# Designing a nanobody against the bacterial ribonuclease P protein

A leucine on a β-strand stands out at this site, offering a hydrophobic surface amid several lysines. It belongs to the protein component of bacterial ribonuclease P, the enzyme that trims the 5′ ends of precursor tRNAs.

Target sequence: MLPRGNRLTSKRDFERVKQKGTLFNKGSIGLSVYNRGDQKPTRVGIIVSLKVSKKAVDRNKIKRMIRESIRRKLDSFKKGYDIVFLTKTSIIDKDSKSVDGNIANLLERGGLVEK

Starting nanobody: QVQLVESGGGLVQPGGSLRLSCAASGSNFDDISLGWYRQAPGKQRELVAHINVFDYPGYADSVKGRFTISRDNAKNTVYLQMNSLKPEDTAVYYCNEVYVKTLGSIRGVSPNEGSWGQGTQVTVSS

Backbone model:
Amino acid sequence: MLPRGNRLTSKRDFERVKQKGTLFNKGSIGLSVYNRGDQKPTRVGIIVSLKVSKKAVDRNKIKRMIRESIRRKLDSFKKGYDIVFLTKTSIIDKDSKSVDGNIANLLERGGLVEK
Amino acid sequence: QVQLVESGGGLVQPGGSLRLSCAASGSNFDDISLGWYRQAPGKQRELVAHINVFDYPGYADSVKGRFTISRDNAKNTVYLQMNSLKPEDTAVYYCNEVYVKTLGSIRGVSPNEGSWGQGTQVTVSS
Repeated sequence: MLPRGNRLTSKRDFERVKQKGTLFNKGSIGLSVYNRGDQKPTRVGIIVSLKVSKKAVDRNKIKRMIRESIRRKLDSFKKGYDIVFLTKTSIIDKDSKSVDGNIANLLERGGLVEK
Repeated sequence: QVQLVESGGGLVQPGGSLRLSCAASGSNFDDISLGWYRQAPGKQRELVAHINVFDYPGYADSVKGRFTISRDNAKNTVYLQMNSLKPEDTAVYYCNEVYVKTLGSIRGVSPNEGSWGQGTQVTVSS
């Protein structure tokens, strides 16, 4: 689990990131980035759709893989953003090393981490 | 490069239904977002619906509730199910790659201007 202050939780806040955030893609992962314009911790949401797998165990494995990659990078995050990770159906066939590399790329391009 | 072929158009009575298909060939279908546009005689081409690589759709107000866009990555195909058709839906329908700036919104969607196909004619008439 990410720290409570780094979790995007409300449906309204997810919708704002989806509708107003800037979308970046790499491999089987997308990232939508919304700048809140404040100095509060960046909050992270993860969406894995039923189209990736009907089995909750598969979707939870993918969420965990993404969450672990984010946890390792949290110390370098800029403050003031709401971000949502999304997955293509092809994510089901990807390993944690590939996912980690794509997340690093997305965070850099989205302006979430220092270069 | 992906190649896109539209099909499924035809003549239908008002209130009827059609399903358009946009078949892609090439190895990068998983990486493209697709949109359906239409152009009636004497009018500008307009975006009708789009669906991004994460399976989020967007619709023009004029077709919301009547049209459904869907994506089948196993068949490299995007579908536009058109229900409750009206004479004003008469147009040539085109499929094209789109560039999506935001998730699930019609706003900020732009087509690949250099790659329009022949399209498929939809005629809604008594």

Every structure and outcome here is a prediction, with no measurements behind it. Residues are numbered sequentially along each chain, not by an antibody scheme.

At the start, the binder's CDR2 sets F54 against target L23, N25, I29, G30, L86, T87 and K88. Binder Y56 and, from CDR3, L103 also touch that leucine, target L86. Binder D31 in CDR1 and D55 in CDR2 form salt bridges with target K88 and K51, respectively.

## Round 1

The binder takes D to E at position 55, K to L at position 101 and L to Y at position 103, and ranks worse than the start. E55 keeps the salt bridge to target K51, and L101 keeps the backbone hydrogen bond to target L23. Y103 still touches target K18 and L86 but loses L23. Tyrosine may fit less well than leucine there, though its effect is not isolated.

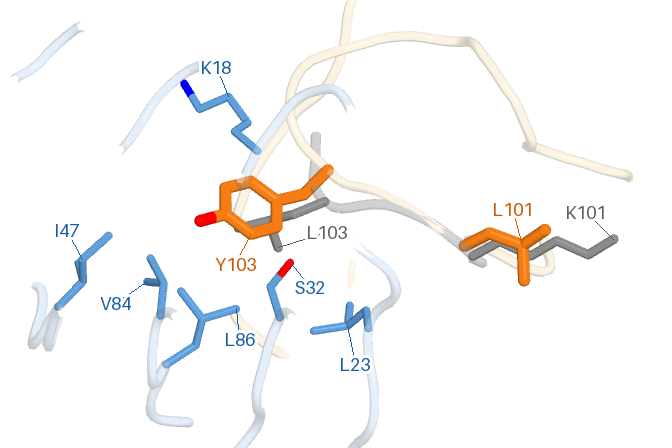
L to Y at position 103 and K to L at position 101, with old side chains gray, new ones orange and target residues, including K18, L23 and L86, blue. The close-ups each come from a single predicted structure, whose polar contacts are dashed; the text goes by what most predictions agree on, which may be fewer bonds.

## Round 2

With Y to W at position 56 alone, the predicted effect is negative. Tryptophan retains target K18 and L86 and adds I47, so the contacts do not explain the decline.

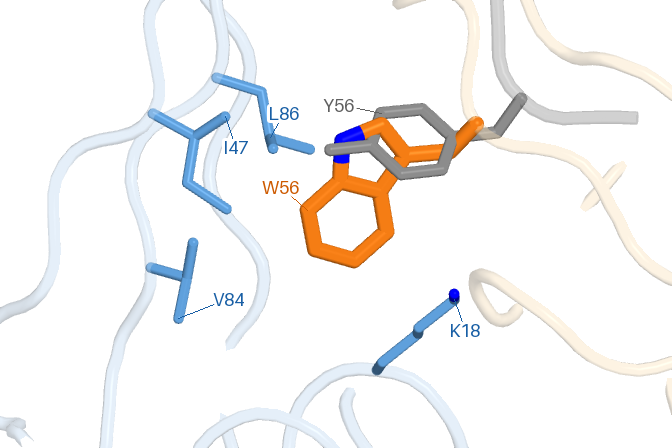
Y to W at position 56, beside target K18, I47, V84 and L86.

## Round 3

Combining D to Y at position 31, F to V at position 54 and K to P at position 101 leaves the design far behind in the prediction. The model cannot place it reliably. Each mutation removes something potentially useful: the charge facing target K88, the ring against target L86, or the backbone NH near target L23.

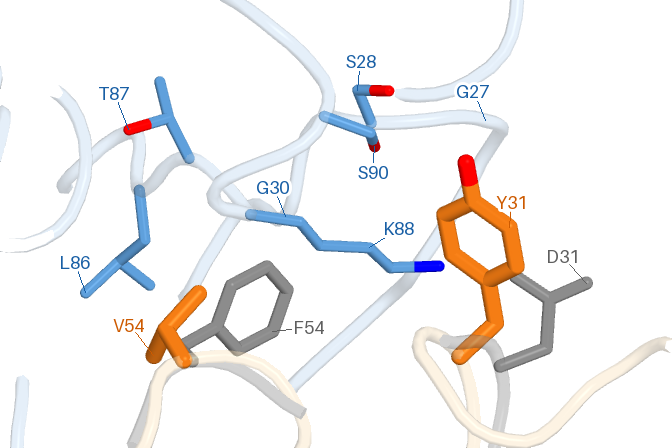
F to V at position 54 and D to Y at position 31, overlaid on the earlier pose near target L86, T87, K88 and S90.

## Round 4

After F to I at position 54, Y to N at position 56 and T to L at position 102, the binder is much less likely to bind, by the model. No dependable pose emerges. Binder T102 only grazes the target beforehand, so losing both aromatic rings around target L86 seems the likelier cause.

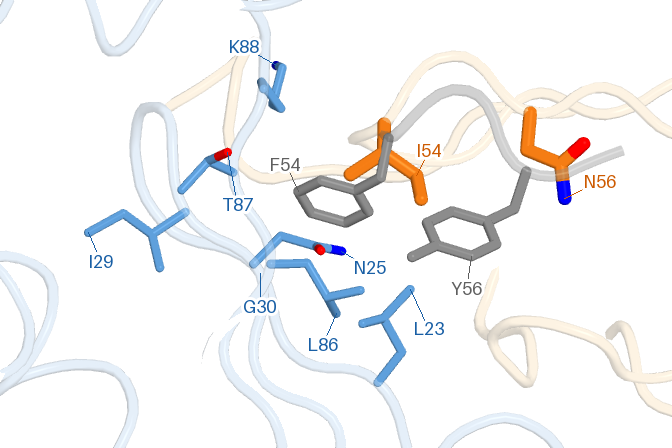
F to I at position 54 and Y to N at position 56, with target L23, N25, L86 and K88.

## Round 5

The mutations are D to G at position 31, Y to S at position 56 and L to N at position 103, and the variant ranks far worse. Its placement is uncertain. Keeping binder F54 is apparently not enough when the salt bridge to target K88 and the other hydrophobic partners of target L86 go together.

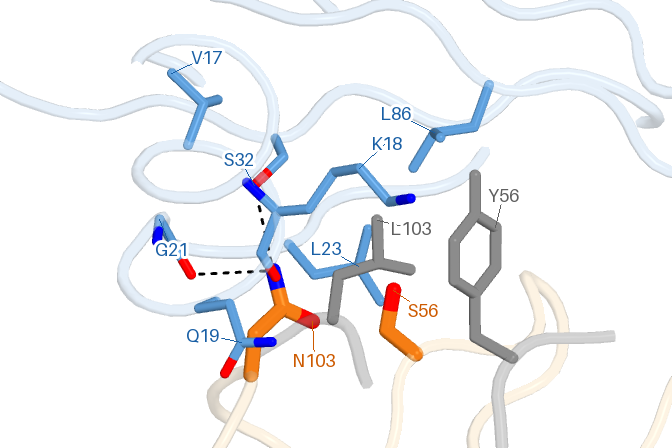
L to N at position 103 and Y to S at position 56, near target K18, L23 and L86.

## Round 6

Changing K to R at position 101 leaves the ranking about the same. Both residues bond to target L23 through the backbone, which plausibly makes this conservative swap neutral. The starting nanobody remains the best design so far.

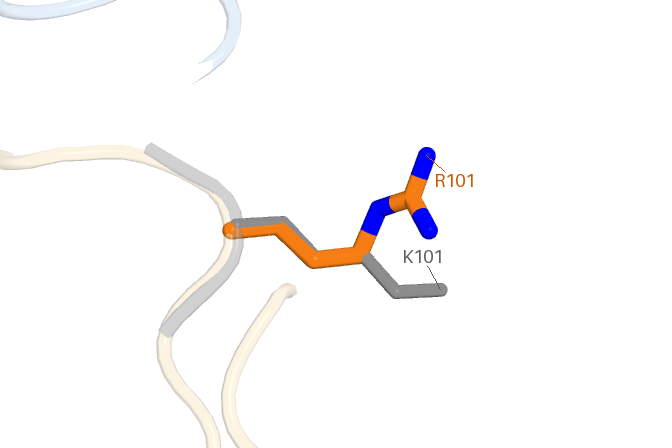
K to R at position 101, with no target residue near enough to draw.

## Round 7

With V to Y at position 53, V to L at position 100 and G to F at position 104, the modelled interface improves. Y53 keeps valine's contact with target K88 and also reaches target N25, packing against it and forming a hydrogen bond. L100 turns a glancing contact with target L23 into packing. F104 lies against target K18 and Q19, whose methylene groups can support a ring.

In exchange, binder F54 leaves target N25, and the backbone bonds from binder K101 and L103 to target L23 and K18 drop out. Added side-chain coverage may outweigh those losses. All three mutations carry forward, and the credit belongs to the set.

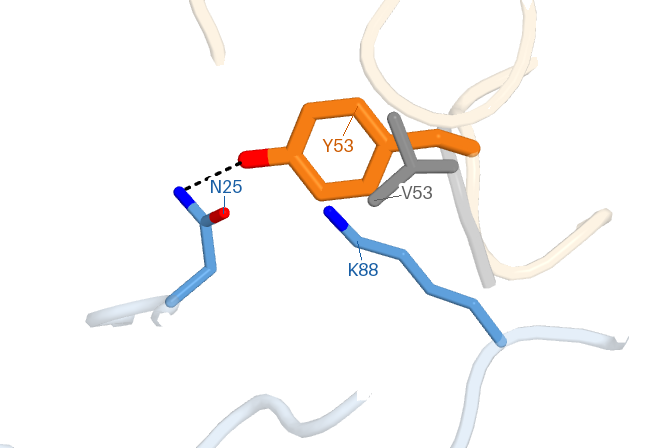
V to Y at position 53, beside target N25 and K88.

## Round 8

Making F to V at position 54, L to F at position 100 and F to S at position 104 puts the variant far behind the round 7 design. There is no trustworthy pose to inspect. Removing the rings against target L86 and Q19 could be responsible, as could crowding near target L23.

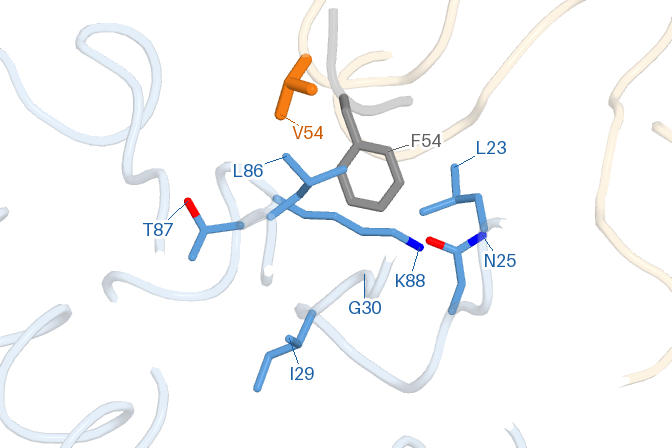
F to V at position 54, among target L23, G30, L86 and K88.

## Round 9

For D to E at position 31, F to L at position 54 and D to Q at position 55, the predicted effect is strongly negative. The model again settles on no reliable arrangement, as with every aliphatic replacement of binder F54. That suggests a need for the ring, but those replacements always come with other mutations, here including loss of the charge facing target K51.

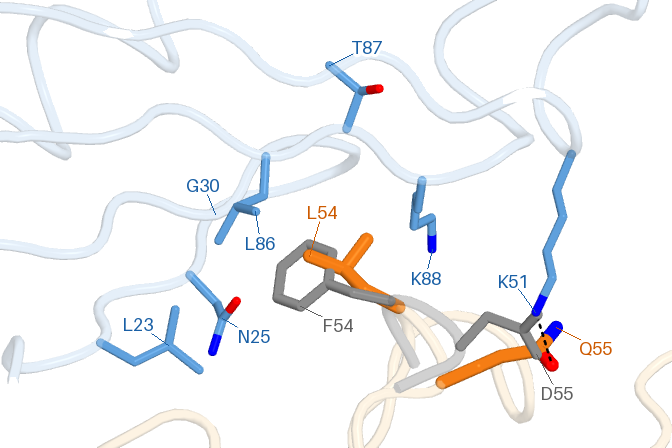
F to L at position 54 and D to Q at position 55, with target L23, K51, L86 and K88.

## Round 10

On its own, F to H at position 104 ranks far worse. Histidine holds target K18 but loses Q19. Although binder K101 regains its backbone bond, binder D30, R71 and L100 lose contacts with target K88, K51 and L23, respectively. The larger, less polar phenyl ring may help seat the whole nanobody.

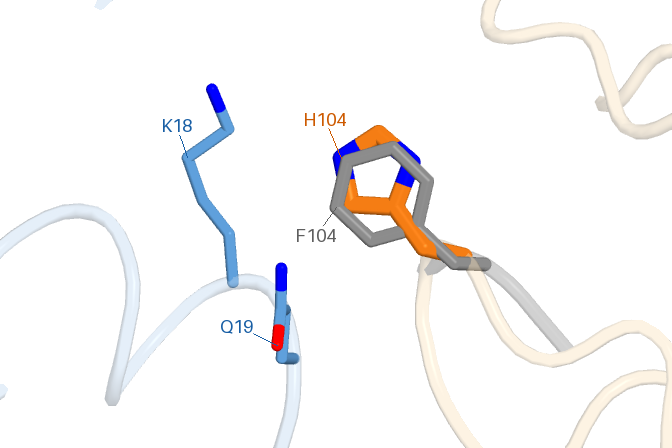
F to H at position 104, next to target K18 and Q19.

## Round 11

Applied to the round 7 design, Y to W at position 56 comes out ahead in the prediction and is kept. Tryptophan touches target K18 and L86 just as tyrosine does, but the pose shifts. Binder D31 trades its salt bridge with target K88 for packing on that residue and hydrogen bonds to the backbone of target T89 and S90. Binder D30 releases target K88 and S90.

The same mutation ranks worse in round 2, so its value depends on context. Perhaps the round 7 mutations permit a pose that accommodates the larger ring.

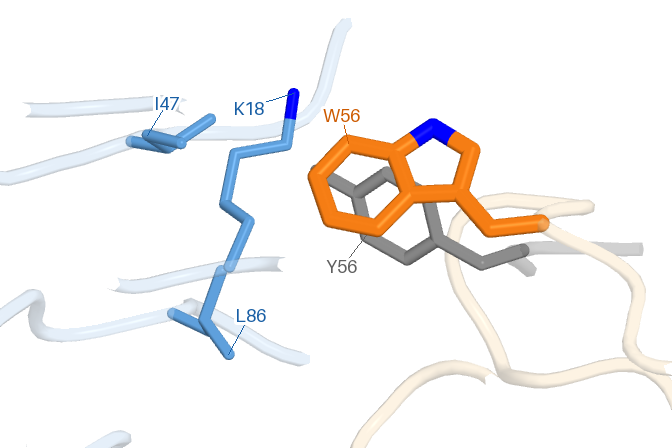
Y to W at position 56, with target K18, I47 and L86.

## Round 12

With Y to R at position 99, K to R at position 101 and R to S at position 107, the modelled interface deteriorates sharply. R101 lacks the backbone bond to target L23, which is present again in the best design so far. Binder D31 reverts to its salt bridge and loses its new hydrogen bonds. Positions 99 and 107 make no lasting target contact, and R101 is neutral in round 6, so an indirect effect on CDR3 shape is plausible.

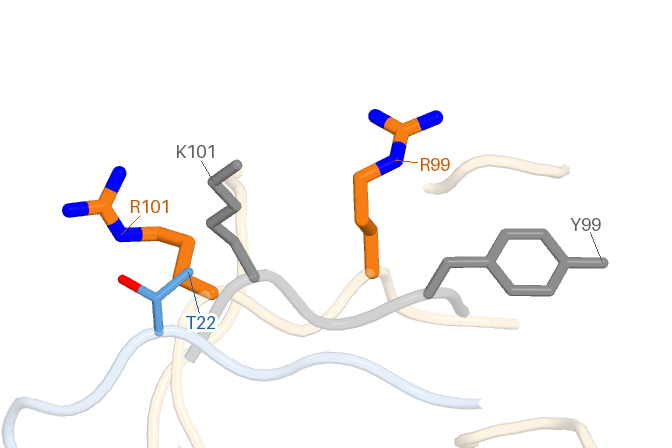
K to R at position 101 and Y to R at position 99, with target T22.

## Round 13

A single mutation, D to Y at position 55, makes the design far less likely to bind, by the model. Tyrosine still rests against target K51 but cannot form the salt bridge, and binder D31 loses its bond to the backbone of target S90. Packing alone seems a poor substitute for a negative charge beside this lysine.

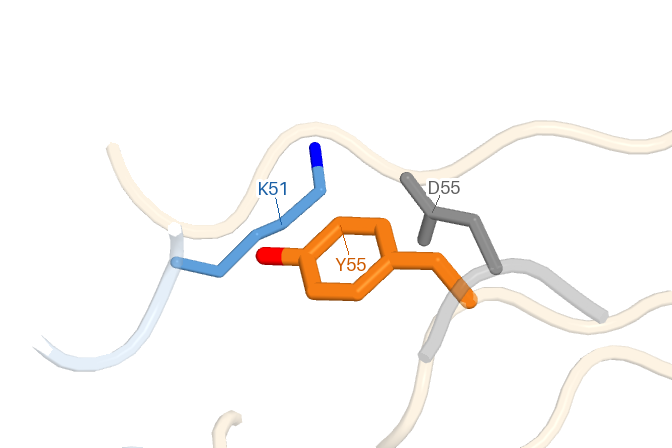
D to Y at position 55, beside target K51.

## Round 14

Changing E to P at position 113 has a large negative predicted effect. Neither residue touches the target consistently, so contacts offer no explanation. Proline may distort CDR3, or the lost negative charge may matter near a lysine-rich surface.

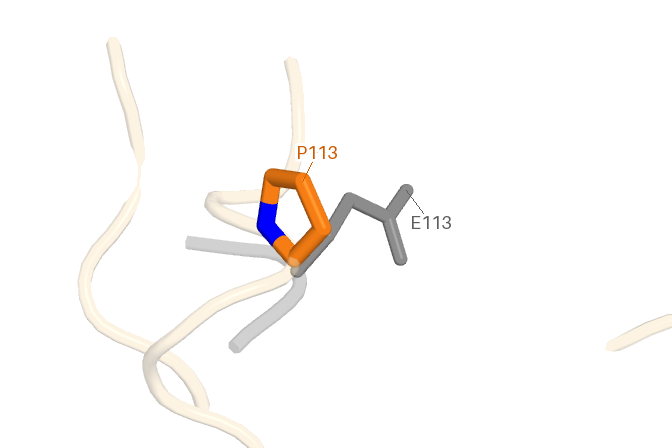
E to P at position 113, with no target residue within drawing range.

## Round 15

Together, D to Y at position 30, D to E at position 55 and K to N at position 101 rank far worse. Their respective contacts with target T89, K51 and L23 all persist, leaving the drop unexplained. E55 also appears in round 1, hinting that the longer acid fits poorly, but it is never tested alone.

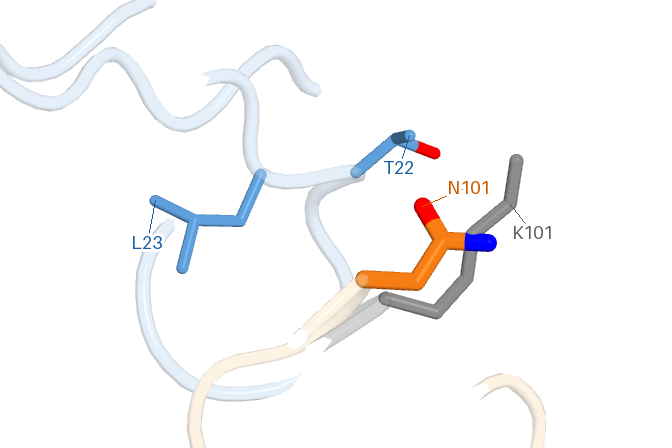
K to N at position 101, near target T22 and L23.

## Round 16

Together, D to N at position 30, G to A at position 58 and K to S at position 101 rank better, and all three carry forward. N30 stays against target T89 and adds a backbone hydrogen bond to target K51, while binder D31 gains packing and another hydrogen bond with target T89. S101 preserves the backbone bond to target L23, and A58 has no persistent target contact. A closer CDR1 fit may explain the gain, though no single mutation can claim it.

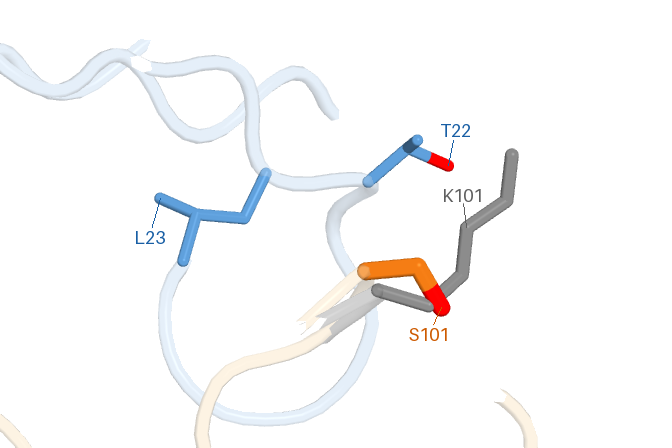
K to S at position 101, near target T22 and L23.

## Round 17

With Y to I at position 53, the variant falls far behind the round 16 design in the prediction. Isoleucine only brushes target N25, giving up the hydrogen bonds to target N25 and K51 and the packing on K88. Binder N30 and D31 also lose hydrogen bonds, suggesting that tyrosine helps hold CDR1 against the target.

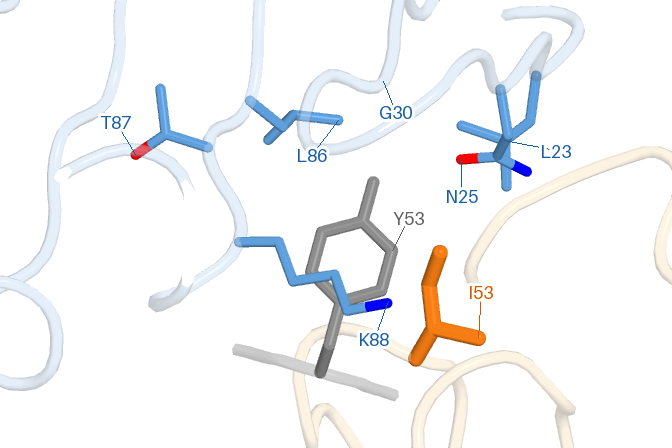
Y to I at position 53, with target L23, N25, L86 and K88.

## Round 18

Substituting Y to K at position 53 also ranks far worse, and no convincing pose is found. Lysine has length and can donate hydrogen bonds, but it lacks the ring and probably brings unfavorable positive charge close to target K88 and K51.

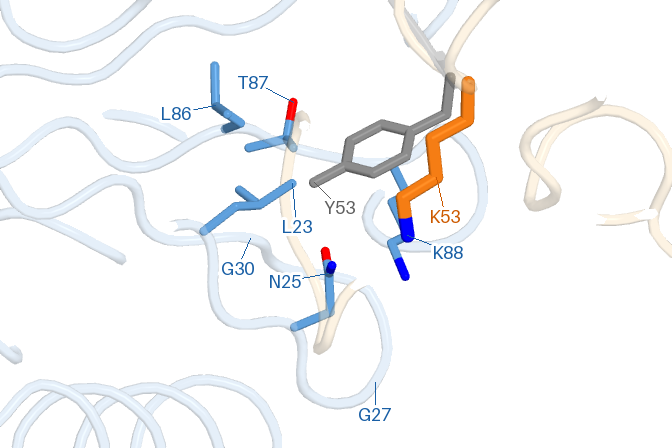
Y to K at position 53, overlaid on the earlier pose near target N25, L86 and K88.

## The final design

The round 16 design is the best overall and ranks far better than the start, with a confidently predicted interface. Its new residues are N30, Y53, W56, A58, L100, S101 and F104.

Final sequence: QVQLVESGGGLVQPGGSLRLSCAASGSNFNDISLGWYRQAPGKQRELVAHINYFDWPAYADSVKGRFTISRDNAKNTVYLQMNSLKPEDTAVYYCNEVYLSTLFSIRGVSPNEGSWGQGTQVTVSS

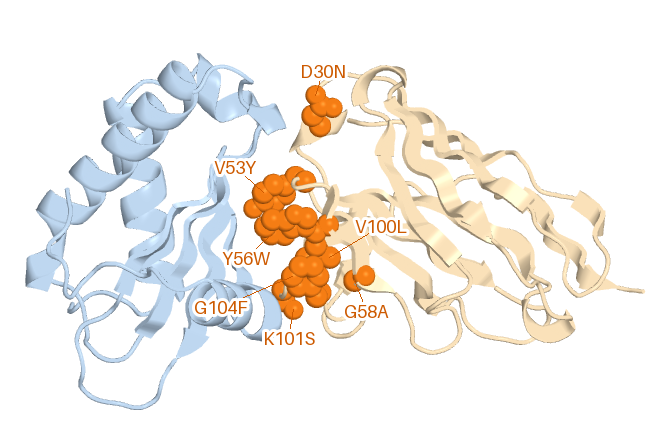
The whole final complex, with the target pale blue, the binder pale orange and side chains that differ from the start as orange spheres.

## What this target wants

The predictions favor hydrophobic cover over target L86, supplied by binder F54, W56 and L103, with F54 ending up against target I47 and S49 as well. Evidence for F54 and L103 comes only from combined mutations, and tryptophan beats tyrosine at 56 only in the later background.

Single mutations give clearer support for tyrosine at binder position 53, between target N25 and K88, aspartate at 55, opposite target K51, and phenylalanine at 104, along target K18 and Q19. Binder D31 supplies hydrogen bonds to target T89 and S90. Binder position 101 works through its backbone, and a small serine suffices.

The predictions argue against stripping rings from CDR2, putting isoleucine or lysine at 53, removing the charge at 55, using histidine at 104 or introducing proline at 113, even though that position has no steady contact with the target.